The target is a polymerase beta nucleotidyltransferase domain-containing protein from the bacterium Runella, and the sequence used here may be a single domain of it. Proteins with this fold typically transfer a nucleotide onto a substrate. The binder is a nanobody, a single antibody domain that meets its target through three variable loops (CDR1 to CDR3) and, here, part of its framework. Structures and outcomes alike are computed, not measured: every ranking below reflects a model's own judgement of the interface, so whether any of these designs binds is unknown. Residues are numbered sequentially along each chain.

Target sequence: MQSLTTIIQYLENSLFFQTYNLEKIGIFGSVAREEDANDLDLLIDGDPSDFKKWIQFKEKIEADLAIKVDIMFEKYADPIILYRAKKDLIYATRH

Starting nanobody: QVQLQESGGGLVQAGGSLRLSCATSTHNFSRYGFAWFRQAPGKEREFVAVLKASGGKTDYANSVKNRFTISRDNAKNTVYLQMNSLKPEDTAVYYCAAFDERYLSKLSDKSLNWGQGTQVTVSS

This is the structural model for those sequences.
């Protein structure tokens, strides 16, 4: 059973942020609302064309948390979809 | 939407070389980035190589680095994958994909335009 708190603690592993060169990871959707979820929706500030990096990132989280991960990239997101995501948004941050 | 047609697959001996082509139908070839993925029988499609639209930067899966080279010919609107020092584990259907960075909002198969694939078989 993966709670929002457990997911945030997992993501805030300092090696994890360092490995993927991230300052923050946004959580939105059902997980952020603490509802039943089949997917973990993440908002990332990064270059979407870095396929090797983001596939490794996605697969690592999916393996460790046993949940399907969907990644949205902030830079090119549809403004309406991004606005709705930001209403629920909770950040895991680098420390 | 970009139409893609892969060619150049076939049977080759281990240690040999093969060059795959991905012909495209677009007026703005230089705006697109391109990637090669492959799918071996019973396995999921895996990343092979990418050529980014901006700056021409490339990246490769560790398993093919220093053996495969992705390139483009703007005059022919064609992307290539030069495959050297081929191994039996390189046997797969190879797929070309095109992307426009400005429409890559999600990491999903739906963000990419795929070709039909070309079979590469490396005999031992």
């Amino acid at each position: 059973m993966q709670s929002l708190t457990t997911i945030i603690q997992y993501l805030e592993n300092s090696l994890f942020f360092q490995t993927y060169n991230l300052e923050k990871i946004g959580i939105f959707g059902s997980v952020a609302r603490e509802e039943d979820a089949n997917d973990l929706d993440l908002l990332i500030d990064g270059d979407p064309s870095d396929f090797k990096k983001w596939i490794q990132f996605k697969e690592k989280i999916e393996a460790d948390l046993a949940i399907k991960v969907d990644i949205m990239f902030e830079k090119y997101a549809d403004p309406i979809i991004l606005y709705r995501a930001k209403k629920d948004l909770i950040y895991a941050t680098r420390h | 939407q970009v139409q893609l047609q892969e060619s150049g697959g076939g049977l080759v001996q281990a240690g040999g070389s093969l060059r795959l082509s991905c012909a495209t139908s677009t007026h703005n070839f230089s705006r697109y980035g391109f990637a090669w993925f492959r799918q071996a029988p019973g396995k999921e499609r895996e990343f092979v190589a990418v050529l980014k639209a901006s700056g021409g930067k490339t990246d490769y899966a560790n398993s093919v680095k220093n053996r495969f080279t992705i390139s483009r010919d703007n005059a022919k609107n064609t992307v290539y994958l030069q495959m050297n020092s081929l191994k039996p584990e390189d046997t797969a259907v190879y797929y070309c994909a095109a992307f426009d960075e400005r429409y890559l909002s999600k990491l999903s198969d739906k963000s990419l335009n795929w070709g039909q694939g070309t079979q590469v078989t490396v005999s031992s």

The site on the target combines a helical face, a strand edge and a connecting loop. The helices offer Phe51, Trp54 and Ile55 as greasy surface, with Lys52, Lys58, Glu59 and Glu62 as charged neighbours. The strand running from Val69 to Phe73 offers backbone for pairing as well as the side chains of Asp70, Ile71 and Met72. Pro48 and Ser49 lie in a loop beside Phe51.

In the starting model, the binder's CDR3 covers most of this surface. Its Leu107 sits among target Trp54, Ile55, Lys58, Ile71 and Phe73, while the backbones of binder Ser105 and Leu107 pair with those of target Phe73 and Ile71. Binder Phe99, Leu104 and Leu112 surround target Phe51, joined by Val50 from CDR2 and Phe47 from the framework. Binder Lys52 forms salt bridges with target Asp47 and Asp50.

The first step tests Leu104Lys, in CDR3. The predicted effect is negative, and the starting design remains the parent. Leu104 touches target Pro48, Ser49 and Phe51; Lys104 leaves them and lies against target Tyr76 instead. The binder shifts, gaining salt bridges from Arg45 to target Glu59 and from Asp109 to target Lys58, but binder Lys52 loses its bridge to Asp47. A likely reason is that a charged side chain is a poor replacement for a greasy one beside Phe51.

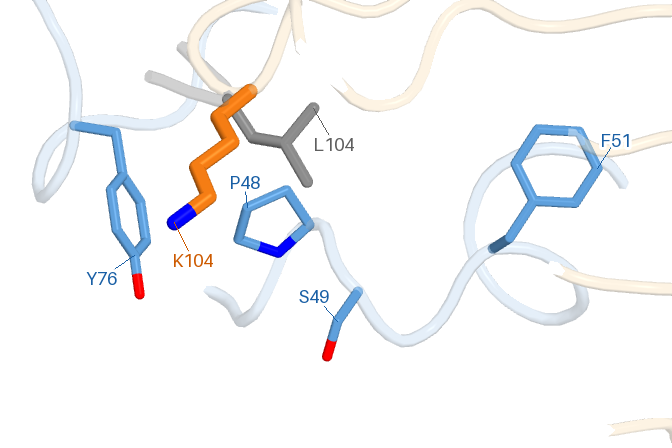
Leu104Lys in close-up, with the old side chain in gray, the new one in orange and target residues Pro48, Ser49, Phe51 and Tyr76 in blue. Here and below, any dashes link polar atoms that lie close in one sampled model; only those that persist from model to model count as bonds in the text.

The next step joins two neighbouring CDR3 mutations, Leu104Ile/Ser105Thr. The pair ranks better than the parent and is carried forward. Ile104 keeps contact with target Pro48 and Phe51 and reaches Phe73, though it gives up Ser49. Thr105 preserves the backbone pairing with Phe73 and adds a contact with target Ala77. Both changes keep the character of the original residue, but they were made together, so the gain cannot be assigned to either.

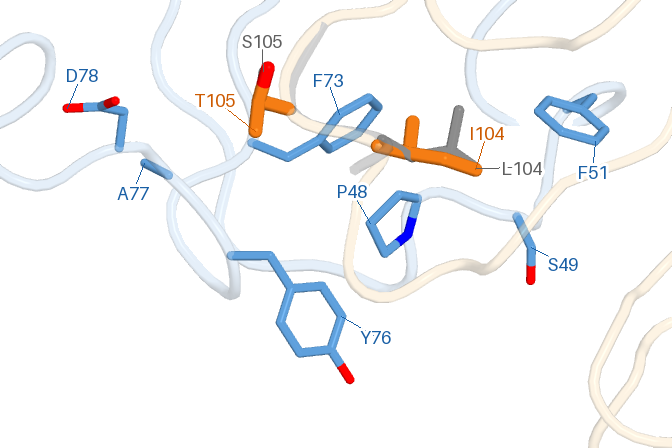
Leu104Ile/Ser105Thr beside target Pro48, Ser49, Phe51, Phe73, Tyr76, Ala77 and Asp78.

Ile104Ala/Leu107Ser then trims two greasy CDR3 side chains at once. The predicted effect is strongly negative, and the parent stands. In the parent, Ile104 touches target Pro48, Phe51 and Phe73, and Leu107 fills the space between the helix and the strand. With both cut back, the model no longer places the binder reliably, so no new contacts can be read. Lost greasy surface probably explains this, though the two mutations' shares cannot be separated.

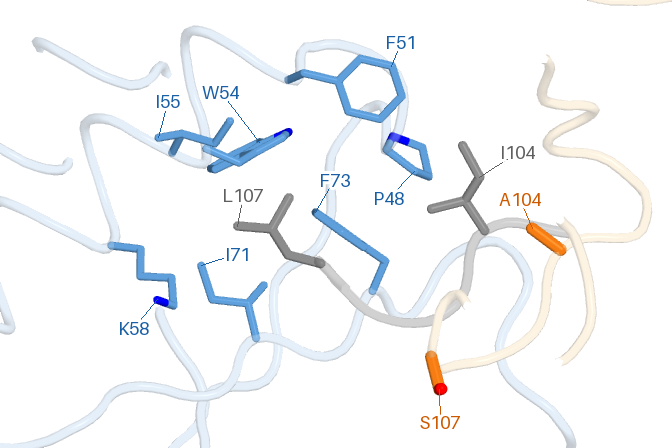
Ile104Ala/Leu107Ser laid onto the parent's pose, with target Pro48, Phe51, Trp54, Ile55, Lys58, Ile71 and Phe73.

Lys106Tyr comes next, between the two strand-pairing residues of CDR3. It ranks far worse, and the parent is kept. Lys106 has only slight contact with target Ile71, Met72 and Phe73, so little is visibly at stake. Yet with Tyr106 the predicted placement becomes untrustworthy, and the contacts do not explain why.

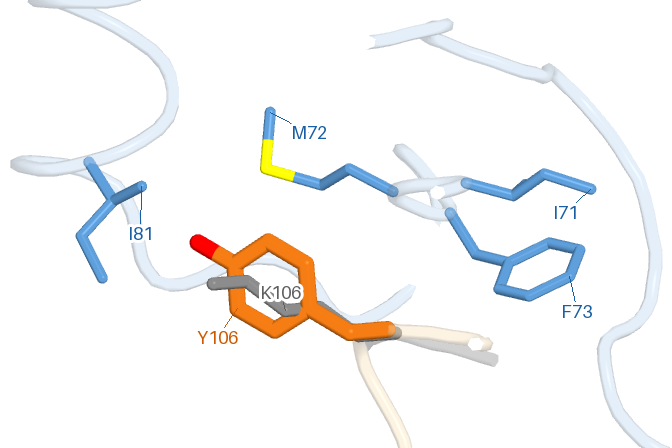
Lys106Tyr near target Ile71, Met72, Phe73 and Ile81.

Phe99Met alters a CDR3 residue that lies against target Ser49 and Phe51. The mutation ranks far worse and is dropped. Methionine is also greasy, but it is flexible and lacks an aromatic ring. Losing the flat ring next to target Phe51 may be what matters; the variant has no dependable pose in which to check this.

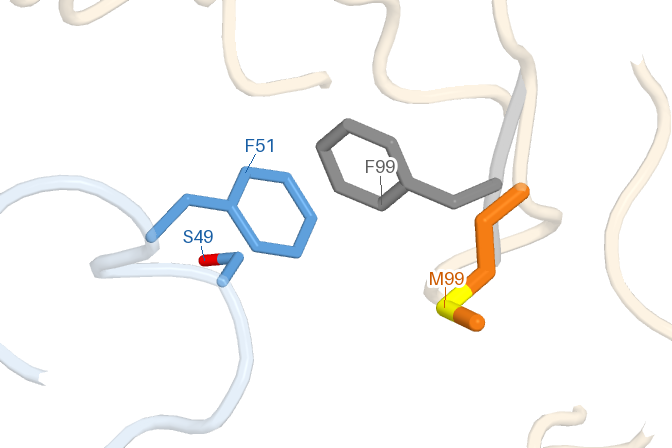
Phe99Met laid onto the parent's pose, with target Ser49 and Phe51.

In CDR2, Val50Asn places a polar side chain against target Phe51. The predicted effect is strongly negative, so Val50 stays. This happens even though Asn50 still touches Phe51 and its side chain gains a hydrogen bond to the backbone of target Ser49. Nearby, Ile104 loses Phe73. The likely cost is burying a polar group against an aromatic ring, which the new hydrogen bond does not appear to repay.

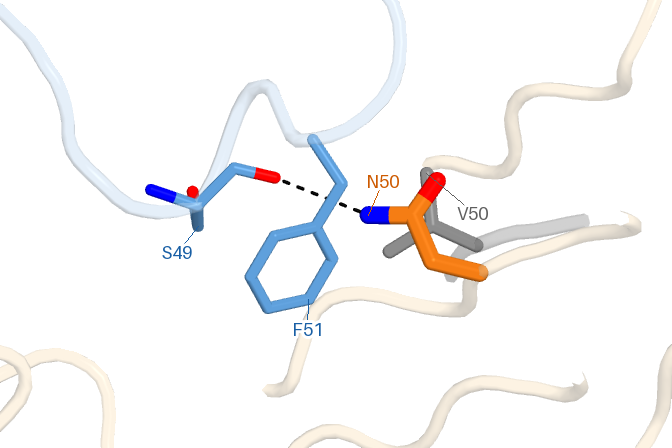
Val50Asn beside target Ser49 and Phe51.

Leu112Phe enlarges a greasy residue near the end of CDR3. It ranks better and becomes the new parent. Leu112 touches only target Phe51, whereas Phe112 covers both Phe51 and Ile55. Framework residues Phe37 and Phe47 also meet Ile55, and the backbone of Phe47 hydrogen-bonds to target Glu59. In exchange, binder Lys52 gives up its salt bridges to Asp47 and Asp50. The broader aromatic surface plausibly outweighs that loss.

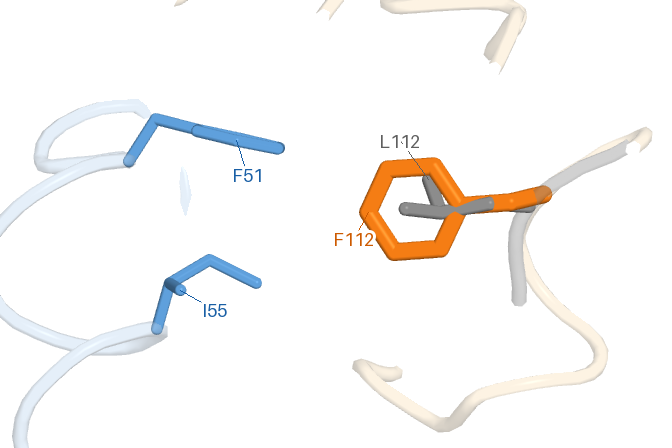
Leu112Phe beside target Phe51 and Ile55, with the old binder laid onto the new pose.

Asp109Glu lengthens an acidic CDR3 side chain without changing its charge. The predicted effect is strongly negative, and the parent is retained. Asp109 bridges both target Lys58 and Lys68, despite lying near the like-charged Glu62. Glu109 holds on to Lys68 but loses Lys58. The extra length seems to spoil an arrangement that suits the shorter acid.

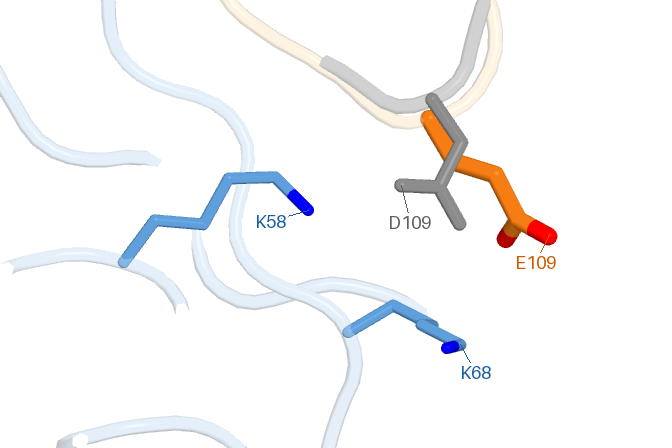
Asp109Glu beside target Lys58 and Lys68.

Ser108Arg replaces a small CDR3 residue with a long, positively charged one. It ranks far worse and is not carried forward. Ser108 rests against target Asp70, while Arg108 finds no lasting partner on the target, despite the acid nearby. Binder Lys52 regains its salt bridge to Asp47, but Phe47 loses its hydrogen bond to Glu59 and Thr105 moves off Tyr76. Arginine's bulk is the likeliest problem.

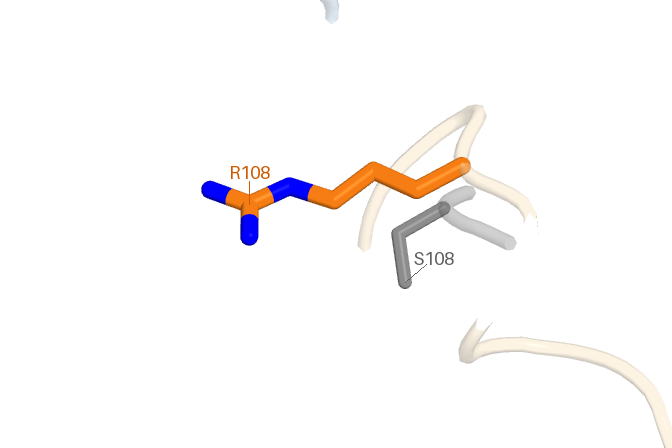
Ser108Arg, with the old binder laid onto the new pose; no target residue is close enough to be drawn.

Ala35Met enlarges a small CDR1 residue at the edge of the Phe51 cluster. The predicted effect is neutral, and the parent is unchanged. Ala35 makes only marginal contact with target Phe51, while Met35 covers Phe51 and Ile55. However, Phe112 loses both of those residues and Phe47 loses Phe51. The new side chain appears to take over surface already in use rather than add to it.

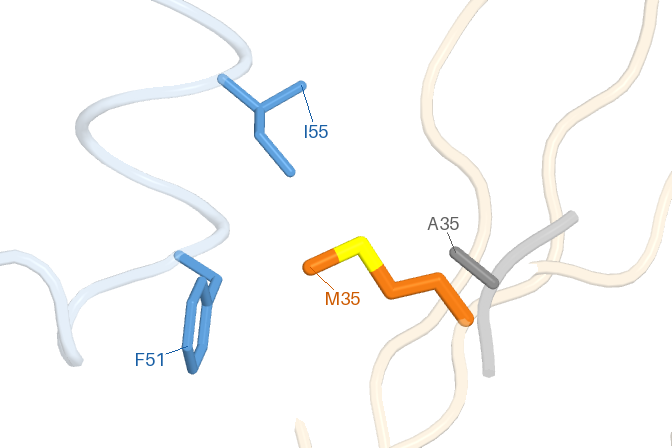
Ala35Met beside target Phe51 and Ile55.

Val50Lys returns to the CDR2 position facing target Phe51, now with a charged side chain. It ranks far worse, and Val50 is kept. The parent's valine makes a compact greasy contact with the ring, whereas the lysine variant yields no pose worth interpreting. As with asparagine at this position, the probable fault is polarity where the surroundings are greasy.

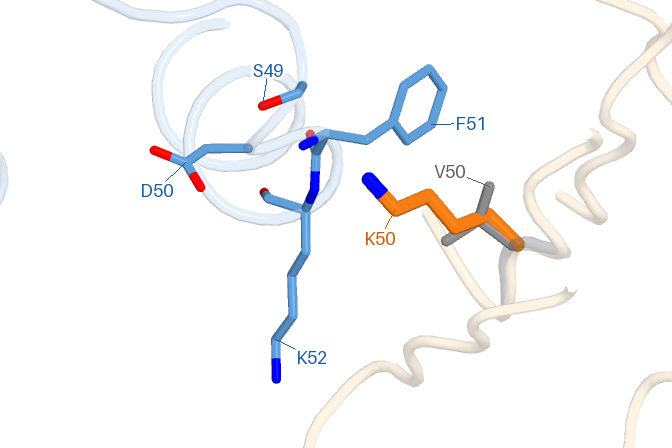
Val50Lys laid onto the parent's pose, with target Ser49, Asp50, Phe51 and Lys52.

Asp59Trp, also in CDR2, exchanges an acid for a large aromatic. The predicted effect is strongly negative, and the mutation is rejected. Asp59 forms a salt bridge with target Lys52 and lies against its side chain. Tryptophan cannot supply the negative charge, which probably contributes to the loss of a credible pose.

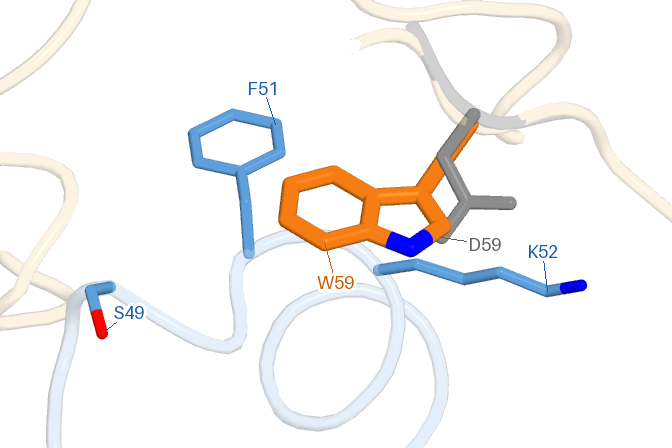
Asp59Trp laid onto the parent's pose, with target Ser49, Phe51 and Lys52.

Ile104Leu restores the starting residue at position 104, now alongside Thr105 and Phe112. It ranks better and becomes the parent. By this stage Ile104 only grazes target Pro48; Leu104 settles firmly against it, and Ala35 gains contact with Phe51. The two side chains are equally greasy and differ in shape, so a better fit is the simplest reading.

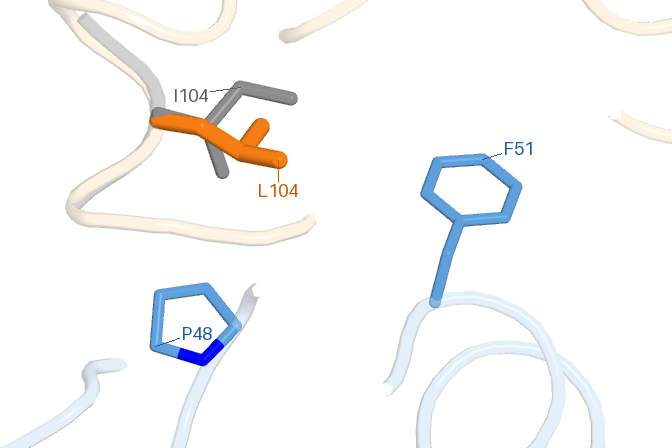
Ile104Leu beside target Pro48 and Phe51.

Thr105Met tests a longer, greasier side chain on the strand-pairing segment. The predicted effect is negligible, and Thr105 remains. Both residues keep the backbone pairing with target Phe73 and the contact with Tyr76, and methionine adds Ala77. That extra contact seems to be worth little.

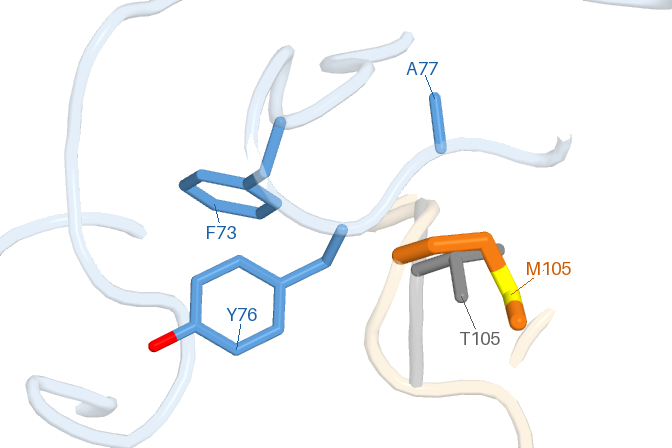
Thr105Met beside target Phe73, Tyr76 and Ala77.

Phe112Tyr adds a single hydroxyl group to the ring facing target Phe51 and Ile55. It ranks far worse, and the parent keeps Phe112. The model gives no trustworthy placement for the tyrosine variant. Since the ring itself is retained, the added polar group in greasy surroundings is the likely cause.

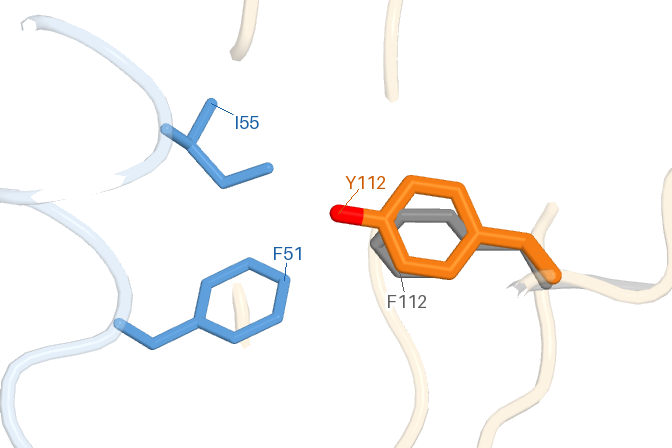
Phe112Tyr laid onto the parent's pose, with target Phe51 and Ile55.

Lys106Tyr is tried again, this time with Leu104 and Phe112 in the parent. It ranks better and is carried forward. Lys106 touches only target Met72; Tyr106 covers Met72 and Asp70 and hydrogen-bonds to Asp70. Ser108 also gains a hydrogen bond to Asp70, and Leu104 meets Phe51, while Leu107 exchanges Phe73 for Lys58. Tyrosine, both aromatic and polar, suits this mixed surface. Why the same mutation fails in the earlier parent remains unexplained.

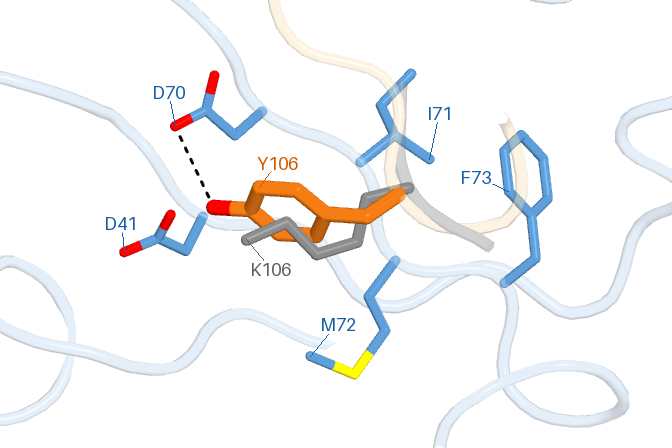
Lys106Tyr beside target Asp41, Asp70, Ile71, Met72 and Phe73.

This last parent is the best design overall. It ranks far better than the starting nanobody and differs from it by Ser105Thr, Lys106Tyr and Leu112Phe, position 104 having returned to leucine.

Final nanobody: QVQLQESGGGLVQAGGSLRLSCATSTHNFSRYGFAWFRQAPGKEREFVAVLKASGGKTDYANSVKNRFTISRDNAKNTVYLQMNSLKPEDTAVYYCAAFDERYLTYLSDKSFNWGQGTQVTVSS

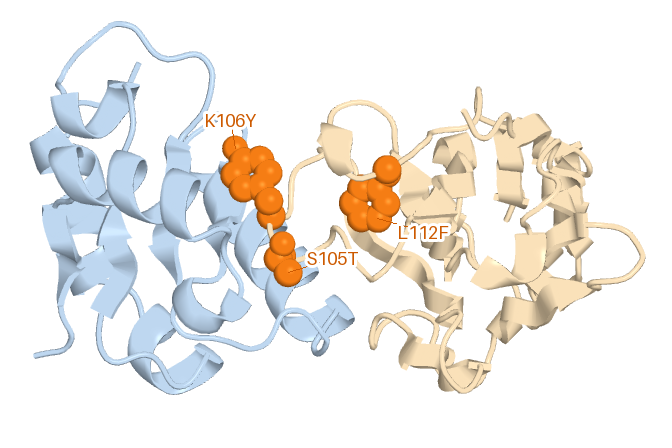
The whole final complex, with the target in pale blue, the binder in pale orange and the side chains that differ from the start as orange spheres.

Taken together, the predictions favor a binder that surrounds target Phe51 and Ile55 with well-fitted greasy side chains. Position 112 favors phenylalanine over leucine, and does not tolerate tyrosine. Position 99 favors phenylalanine over methionine, and position 50 favors valine over asparagine or lysine. At position 104 a branched greasy residue serves best: lysine ranks worse, and leucine beats isoleucine in the later parent. Leu107 appears central to the helix and strand contacts, but its only replacement was made together with one at 104, so its own weight is uncertain.

Around this core, charge needs precise placement. The predictions favor aspartate at 59, facing target Lys52, and at 109, between Lys58 and Lys68, where even glutamate ranks far worse. Along the strand, they favor keeping the backbone pairing with Ile71 and Phe73, a small residue at 108 rather than arginine, and tyrosine at 106 facing Asp70 and Met72, though that last preference depends on the rest of the design. Positions 35 and 105 look more permissive, since methionine changes little at either. What to avoid is polarity against Phe51, bulk at 108, and the assumption that an added contact always improves the predicted binding.